The surface that this binder covers belongs to a bacterial SnoaL-like domain-containing protein. It combines an exposed strand edge, a neighbouring patch of aromatic and aliphatic side chains, the end of a helix and several loops. The binder is a 67-residue miniprotein that meets it mainly through three strands.

Target sequence: MDDIEAIKQLKARYCRLLDTKDWAGYRQVLTDDVVMDTTDSGGDVIAGGDPFLDFLQVALAGTVTVHQCHTPEITVTSPSSADGIWAMEDRVRFPDGSDLNGFGHYHETYEKSDGAWRIKSSRLTRLRMDFSKPESG

Starting binder sequence: SPKDEVKAELERLRDKGIISEEKARKLWNIVEEIEEVFFYMGEEVLMIFERKGDTSKQLTLLPRKKR

The two are predicted to dock like this:
Amino acid sequence: MDDIEAIKQLKARYCRLLDTKDWAGYRQVLTDDVVMDTTDSGGDVIAGGDPFLDFLQVALAGTVTVHQCHTPEITVTSPSSADGIWAMEDRVRFPDGSDLNGFGHYHETYEKSDGAWRIKSSRLTRLRMDFSKPESG
Amino acid sequence: SPKDEVKAELERLRDKGIISEEKARKLWNIVEEIEEVFFYMGEEVLMIFERKGDTSKQLTLLPRKKR
């Protein structure tokens, strides 16, 4: 499998494993030293795969999420490194029926180790977020 | 009001030591100054959003319980 196709499948696994809350599988799409920049979503820069999963499990508890990524611009920069930009849409349904629909871009780097690509860094930038409460007024 | 509910929760989180006094004060002032606030208040997290025109911006995600 060529590297660009492998990175596309990596991102497909990222979205599926996140949305199915398969945390053991999701952890494997990240390097141990991944850096996740959540600052355009009001969070912090989180260093480390395990701390980031701890954050996600708290943040997404009880939710139904859908993440879909599209139209990647991927550049392989060495035998073991690559960059990618993905258009993305996400949706989060919270336990109280509140709903979030967001649009933006993932800006990522990837690292290949032991024949497997993983996300080395990721930053989600937001173009639009729509939030609604279930109760009127 | 949504602002009153968010401000009350920020004060509770500060009083319980879950967020710092400085963070609570900063967010309280931001919520006071913005035109429209929306929030999700779950068992584990508070998410605060600012509505601006046809879109929203997430201002913060805060824990609601100590580790």
């Amino acid at each position: 499998m060529d590297d660009i196709e492998a990175i596309k499948q990596l991102k497909a696994r990222y979205c599926r494993l996140l949305d199915t809350k398969d945390w053991a599988g999701y952890r494997q799409v990240l390097t141990d030293d991944v850096v996740m920049d959540t600052t355009d979503s009001g969070g912090d820069v989180i260093a480390g795969g395990d701390p980031f999963l701890d954050f996600l499990q708290v943040a997404l508890a009880g939710t139904v999420t859908v993440h879909q990524c599209h139209t990647p611009e991927i550049t392989v920069t060495s035998p073991s490194s690559a960059d990618g930009i993905w258009a993305m849409e996400d949706r989060v349904r919270f336990p109280d029926g509140s709903d979030l629909n967001g649009f933006g871009h993932y800006h990522e780097t990837y690292e290949k180790s032991d024949g497997a690509w993983r996300i080395k860094s990721s930053r989600l930038t937001r173009l639009r977020m729509d939030f609604s409460k279930p109760e009127s007024g | 009001s949504p602002k009153d509910e968010v401000k009350a929760e920020l004060e509770r989180l500060r009083d319980k030591g879950i967020i710092s006094e400085e963070k609570a004060r900063k967010l309280w002032n931001i919520v006071e100054e913005i035109e429209e606030v929306f929030f999700y208040m779950g068992e584990e997290v508070l998410m605060i959003f600012e509505r601006k025109g046809d879109t929203s911006k997430q201002l913060t995600l805060l824990p609601r319980k100590k580790r």

At the start, binder S56 pairs its backbone with that of target M129, while binder Y40 and F49 lie against a patch that includes target F94, L100 and F131. Each step is compared with the reference, the best design up to that point. All structures and outcomes here are computational predictions, and none has been checked by experiment.

## Step 1: positions 54, 58 and 59

Changing the binder from D to W at position 54, Q to N at position 58 and L to S at position 59 sends computed binding down. Binder Q58 hydrogen-bonds to the backbone of target S41 and rests against target M129, which the shorter asparagine may fail to reach. The variant cannot be placed reliably, so the cause stays open.

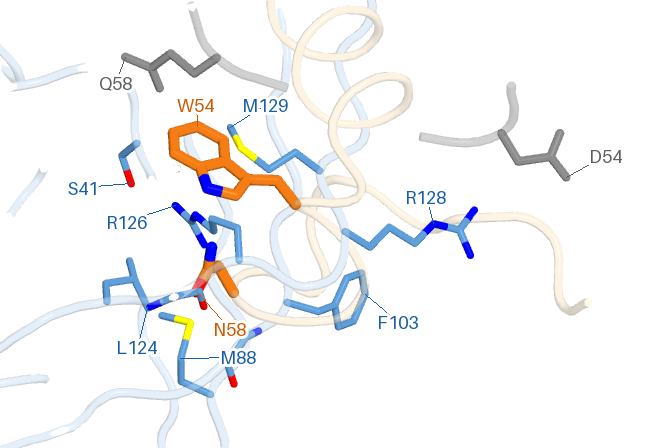
Q to N at position 58 and D to W at position 54 are overlaid on the reference pose near target S41, R128 and M129, with old side chains gray, new ones orange and target residues blue. Throughout, dashed lines are the polar contacts of just the one model drawn; a bond that most other predictions lack is treated as absent in the text.

## Step 2: positions 39, 40, 47 and 54

A variant with F to M at position 39, Y to A at position 40, M to F at position 47 and D to E at position 54 is inferior by the score. Its pose is uncertain. Alanine cannot replace the ring that binder Y40 lays against target F94, P95, D96 and F131, although the other changes may contribute.

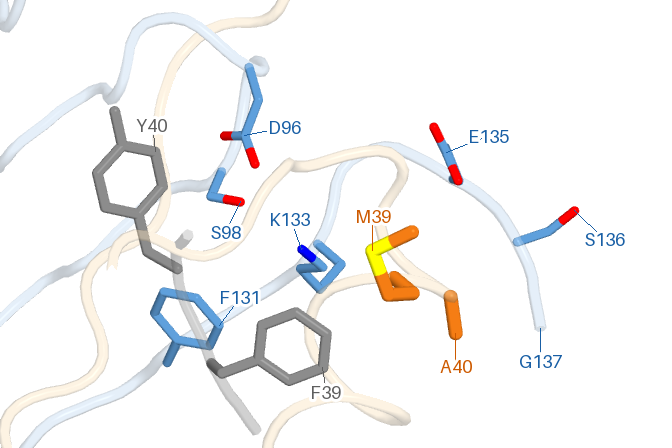
Y to A at position 40 and F to M at position 39, overlaid near target D96, F131 and K133.

## Step 3: position 39

With F to E at position 39 alone, computed binding goes down. Binder F39 bonds to target K133 through its backbone, which glutamate could also do, so that contact does not explain the loss. No dependable pose emerges; perhaps the ring supports the binder's own fold.

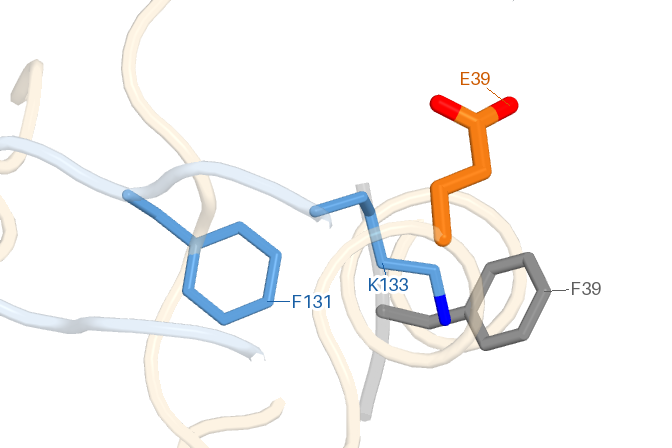
F to E at position 39, overlaid near target F131 and K133.

## Step 4: position 51

Changing R to D at position 51 leaves computed binding about level, and the reference stays. The hydrogen bond to the backbone of target F131 disappears, while binder E44 gains contact with target V58. The arginine's bond appears dispensable here.

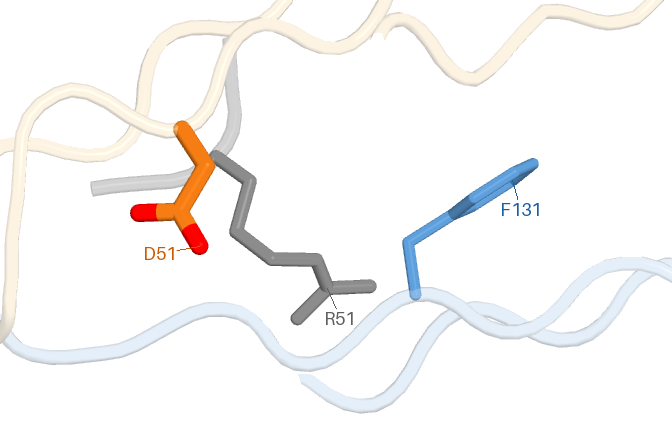
R to D at position 51, beside target F131.

## Step 5: positions 54, 58, 59 and 61

Computed binding falls with D to V at position 54, Q to R at position 58, L to A at position 59 and L to F at position 61. In the reference, binder Q58 engages target S41 and binder L61 touches target F55. Bulkier replacements may fit poorly, but there is no trustworthy pose to confirm it.

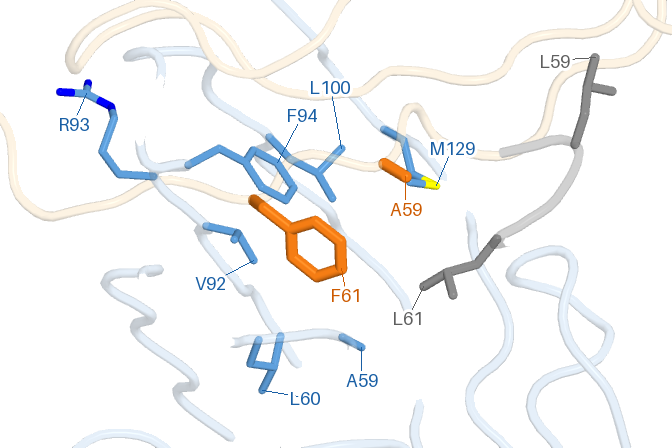
L to F at position 61 and L to A at position 59, overlaid near target A59, L60 and F94.

## Step 6: positions 51, 56 and 58

Together, R to K at position 51, S to W at position 56 and Q to L at position 58 are inferior by the score. The new contacts are uncertain. Tryptophan may crowd the strand pairing at target M129, and leucine lacks an amide to bond with target S41.

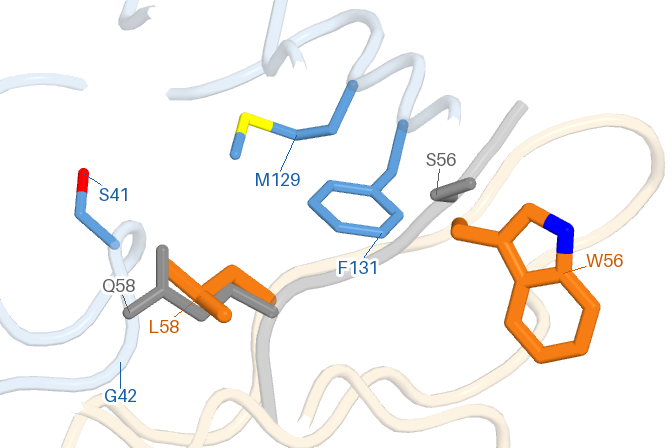
Q to L at position 58 and S to W at position 56, with target S41, M129 and F131.

## Step 7: positions 40, 45, 51 and 60

The changes are Y to N at position 40, V to I at position 45, R to G at position 51 and T to S at position 60, and computed binding drops. The variant has no reliable placement. Losing the binder's Y40 ring beside target F94 is again a candidate cause, and glycine may loosen the binder's second strand.

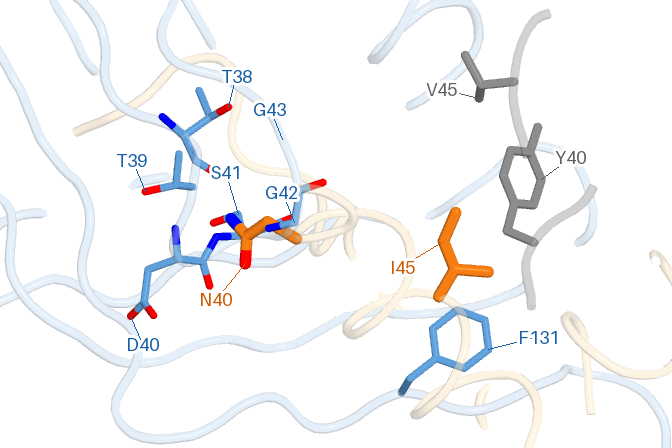
Y to N at position 40 and V to I at position 45, overlaid near target S41, G42 and F131.

## Step 8: position 45

On its own, V to I at position 45 is about equal by the score and is not kept. Valine only grazes target V58 and A59, whereas the longer isoleucine settles against A59. This tolerance suggests that the loss in step 7 arises from the other changes.

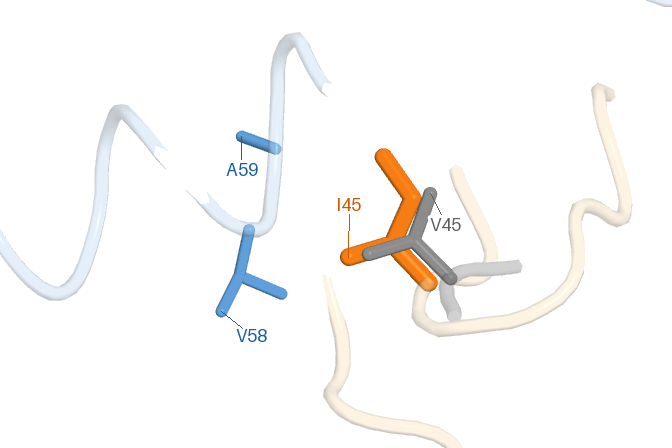
V to I at position 45, with target V58 and A59.

## Step 9: position 55

Computed binding holds steady with T to N at position 55, so the start remains the reference. Both small polar residues lie against target R128 and hydrogen-bond to the backbone of target M129. An added bond from binder T60 to target G42 brings no evident benefit.

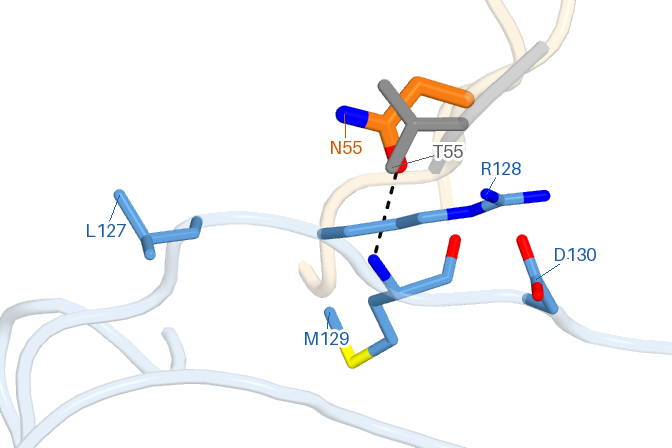
T to N at position 55, with target R128, M129 and D130.

## Step 10: positions 44, 47 and 56

Computed binding goes up with E to M at position 44, M to Y at position 47 and S to A at position 56, and this variant becomes the reference. Binder Y47 keeps methionine's contact with target F94 and adds a hydrogen bond to the backbone of target A59. Binder M44 only brushes target V58, and binder A56 retains the strand pairing while losing serine's additional bond. Tyrosine, offering both a ring and a hydroxyl, is a plausible contributor, but its effect is not isolated.

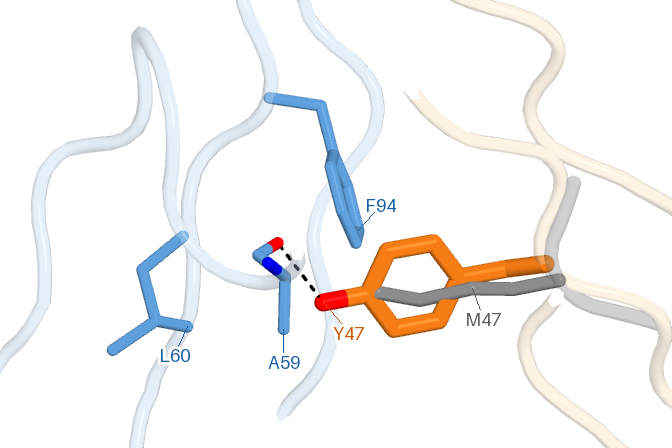
M to Y at position 47, with target A59, L60 and F94.

## Step 11: position 38

The change F to D at position 38 is superior by the score and is carried forward. Aspartate preserves contact with target F131 and also reaches target K133, whose positive charge may favor it, though no salt bridge is seen. Elsewhere, binder V45 meets target V58, binder R51 bonds to target F131, and binder T55 loses its bond to target M129.

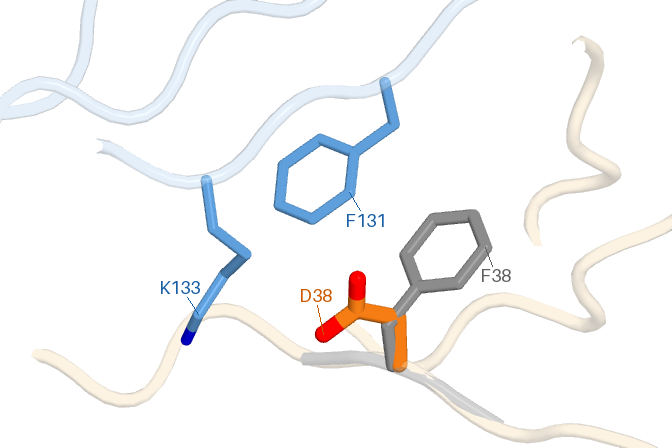
F to D at position 38, with target F131 and K133.

## Step 12: position 61

Changing L to V at position 61 makes little difference to computed binding, and the reference keeps leucine. The shorter valine holds on to target A59 but leaves target F55. Binder Y47 gains contact with target A59, while binder T60 loses its bond to target G42.

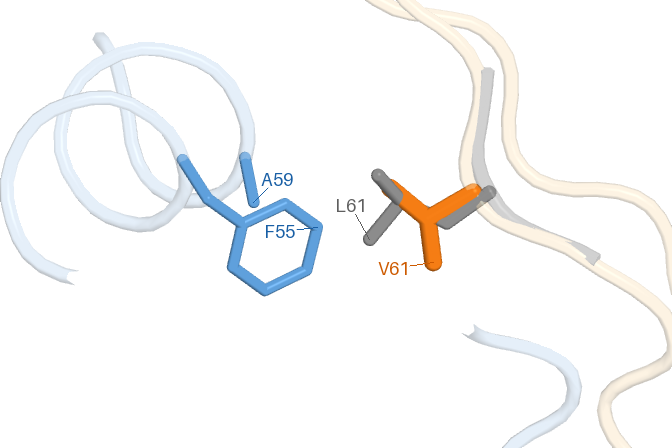
L to V at position 61, with target F55 and A59.

## Step 13: positions 47, 55, 56 and 60

Combining Y to W at position 47, T to F at position 55, A to L at position 56 and T to S at position 60 is far inferior by the score. No credible pose is found. Tryptophan may forfeit the bond to target A59, and the larger residues at binder positions 55 and 56 may obstruct pairing with target M129.

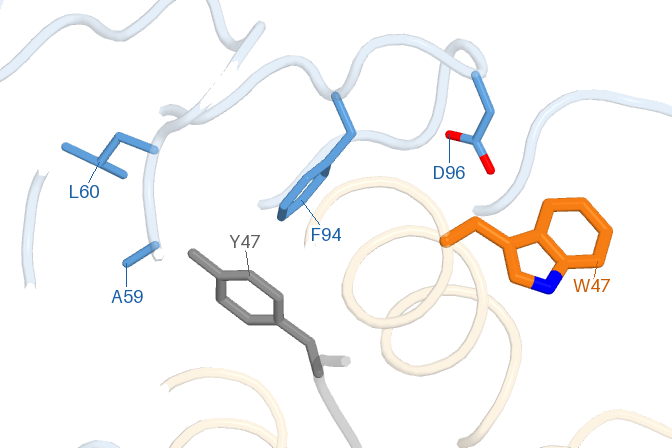
Y to W at position 47, overlaid near target A59, F94 and D96.

## Step 14: positions 24, 44 and 59

With A to Y at position 24, M to K at position 44 and L to V at position 59, computed binding is essentially unchanged, and none is retained. Binder positions 24 and 59 have little or no target contact before or after. Lysine loosens methionine's contact with target A61, while binder R67 gains a salt bridge to target D54.

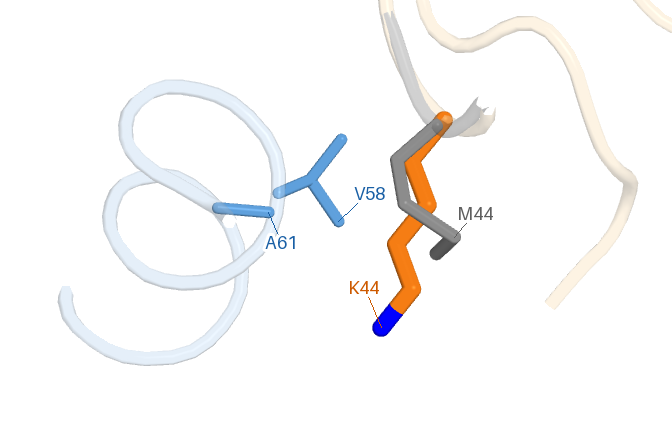
M to K at position 44, with target V58 and A61.

## Step 15: position 56

The reversal A to S at position 56 sends computed binding sharply down. Binder A56 pairs with target M129 through its backbone, and the serine variant cannot be positioned with confidence. Serine makes that same pairing in the starting design, so the contacts do not explain this result.

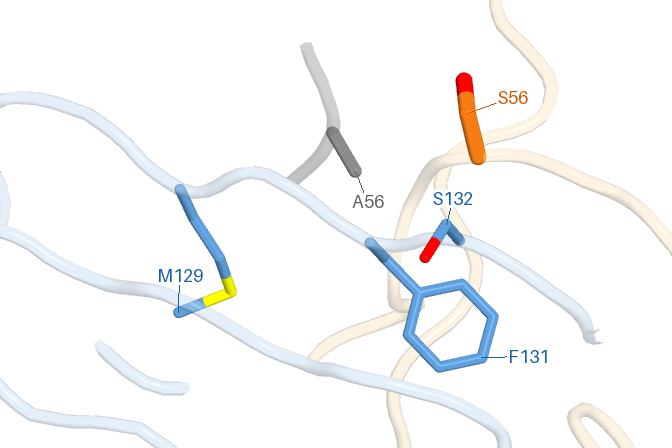
A to S at position 56, overlaid near target M129, F131 and S132.

## Step 16: positions 45, 47 and 49

A design with V to A at position 45, Y to I at position 47 and F to L at position 49 is greatly inferior by the score. Binder A45 no longer reaches target V58, and binder I47 touches target F94 without bonding to target A59. Binder L49 keeps target F131 but loses target L100 and M129. This combined thinning of the second strand's contacts probably accounts for the decline.

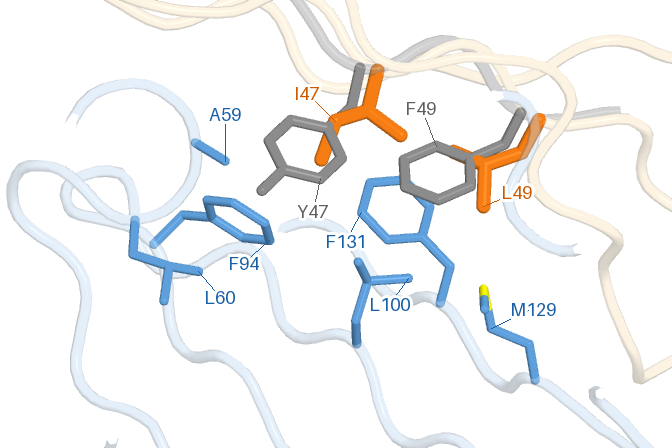
F to L at position 49 and Y to I at position 47, with target A59, F94, L100 and F131.

## Step 17: position 44

Reverting M to E at position 44 is roughly neutral by the score, and the reference stands. Methionine rests on target A61, whereas glutamate only skims target V58 and A61. The methionine therefore seems unlikely to explain the gain in step 10.

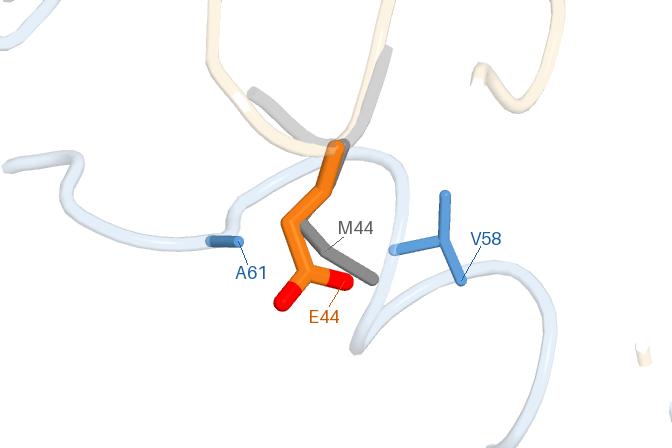
M to E at position 44, with target V58 and A61.

## Step 18: positions 44, 56, 60 and 61

Computed binding rises with M to E at position 44, A to S at position 56, T to A at position 60 and L to V at position 61, giving a new reference. Binder S56 keeps the strand pairing, and binder A60 gives up threonine's bond to target G42. Binder V61 touches target F55 and A59, and binder Y47 now also leans on target A59.

Singly, the changes at positions 44 and 61 are neutral and that at 56 is strongly unfavorable, while alanine at 60 is never tried alone. The contacts offer no clear explanation, and the effects appear to depend on one another.

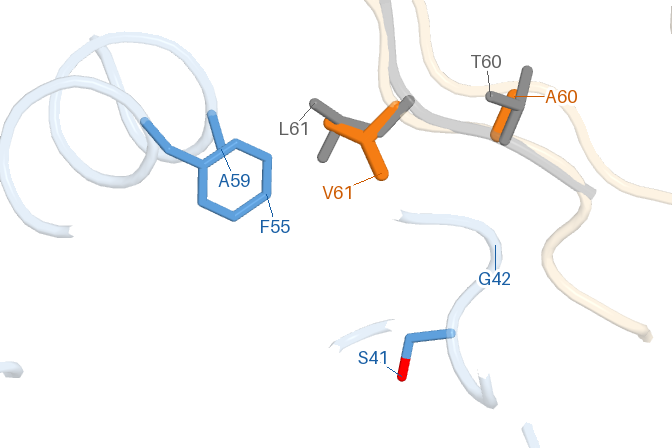
L to V at position 61 and T to A at position 60, with target G42, F55 and A59.

## Step 19: positions 39, 49, 51 and 58

After F to R at position 39, F to D at position 49, R to M at position 51 and Q to E at position 58, computed binding falls steeply, and the reference is kept. The pose is unresolved. Aspartate would put a charge where binder F49 meets the nonpolar target L100 and F131, and glutamate cannot donate a hydrogen bond to target S41 as glutamine can. Any of the changes may contribute.

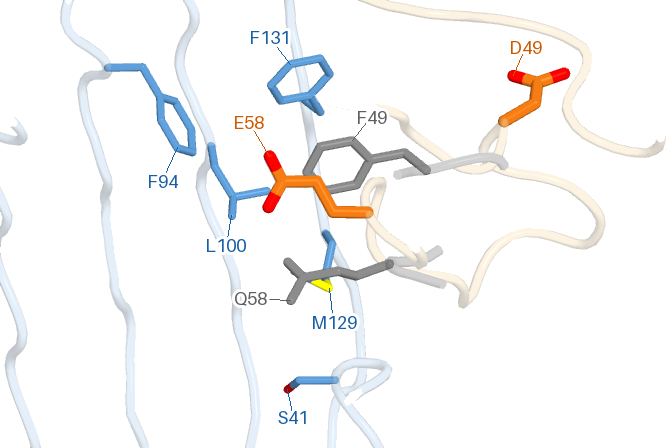
Q to E at position 58 and F to D at position 49, overlaid near target S41, L100, M129 and F131.

## What the predictions favor

The best design is that of step 18, far superior to the start by the score and with a confidently predicted interface. Its net changes are F to D at position 38, M to Y at position 47, T to A at position 60 and L to V at position 61.

Final binder sequence: SPKDEVKAELERLRDKGIISEEKARKLWNIVEEIEEVDFYMGEEVLYIFERKGDTSKQLAVLPRKKR

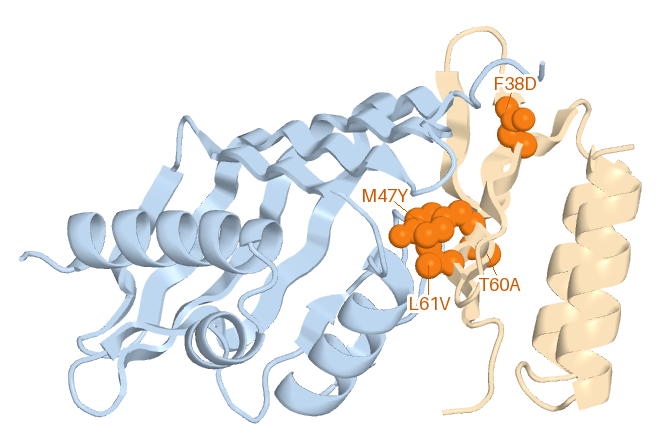
The whole final complex, with the target pale blue, the binder pale orange and side chains that differ from the start as orange spheres.

The predictions favor a binder that pairs with the backbone of target M129 through a small residue at position 56, serine or alanine according to context. Aromatic rings at binder positions 40, 47 and 49 cover target F94, L100 and F131, with tyrosine at 47 also bonding to target A59. Aspartate suits binder position 38 beside target K133, glutamine at 58 supplies a bond to target S41, and modest aliphatic side chains at 45 and 61 meet the target helix.

Binder positions 44, 51 and 55 tolerate the single replacements tried. The predictions disfavor glutamate at binder position 39 and, on the less direct evidence of combined changes, removing the aromatic rings, replacing Q58 or adding bulk at position 56.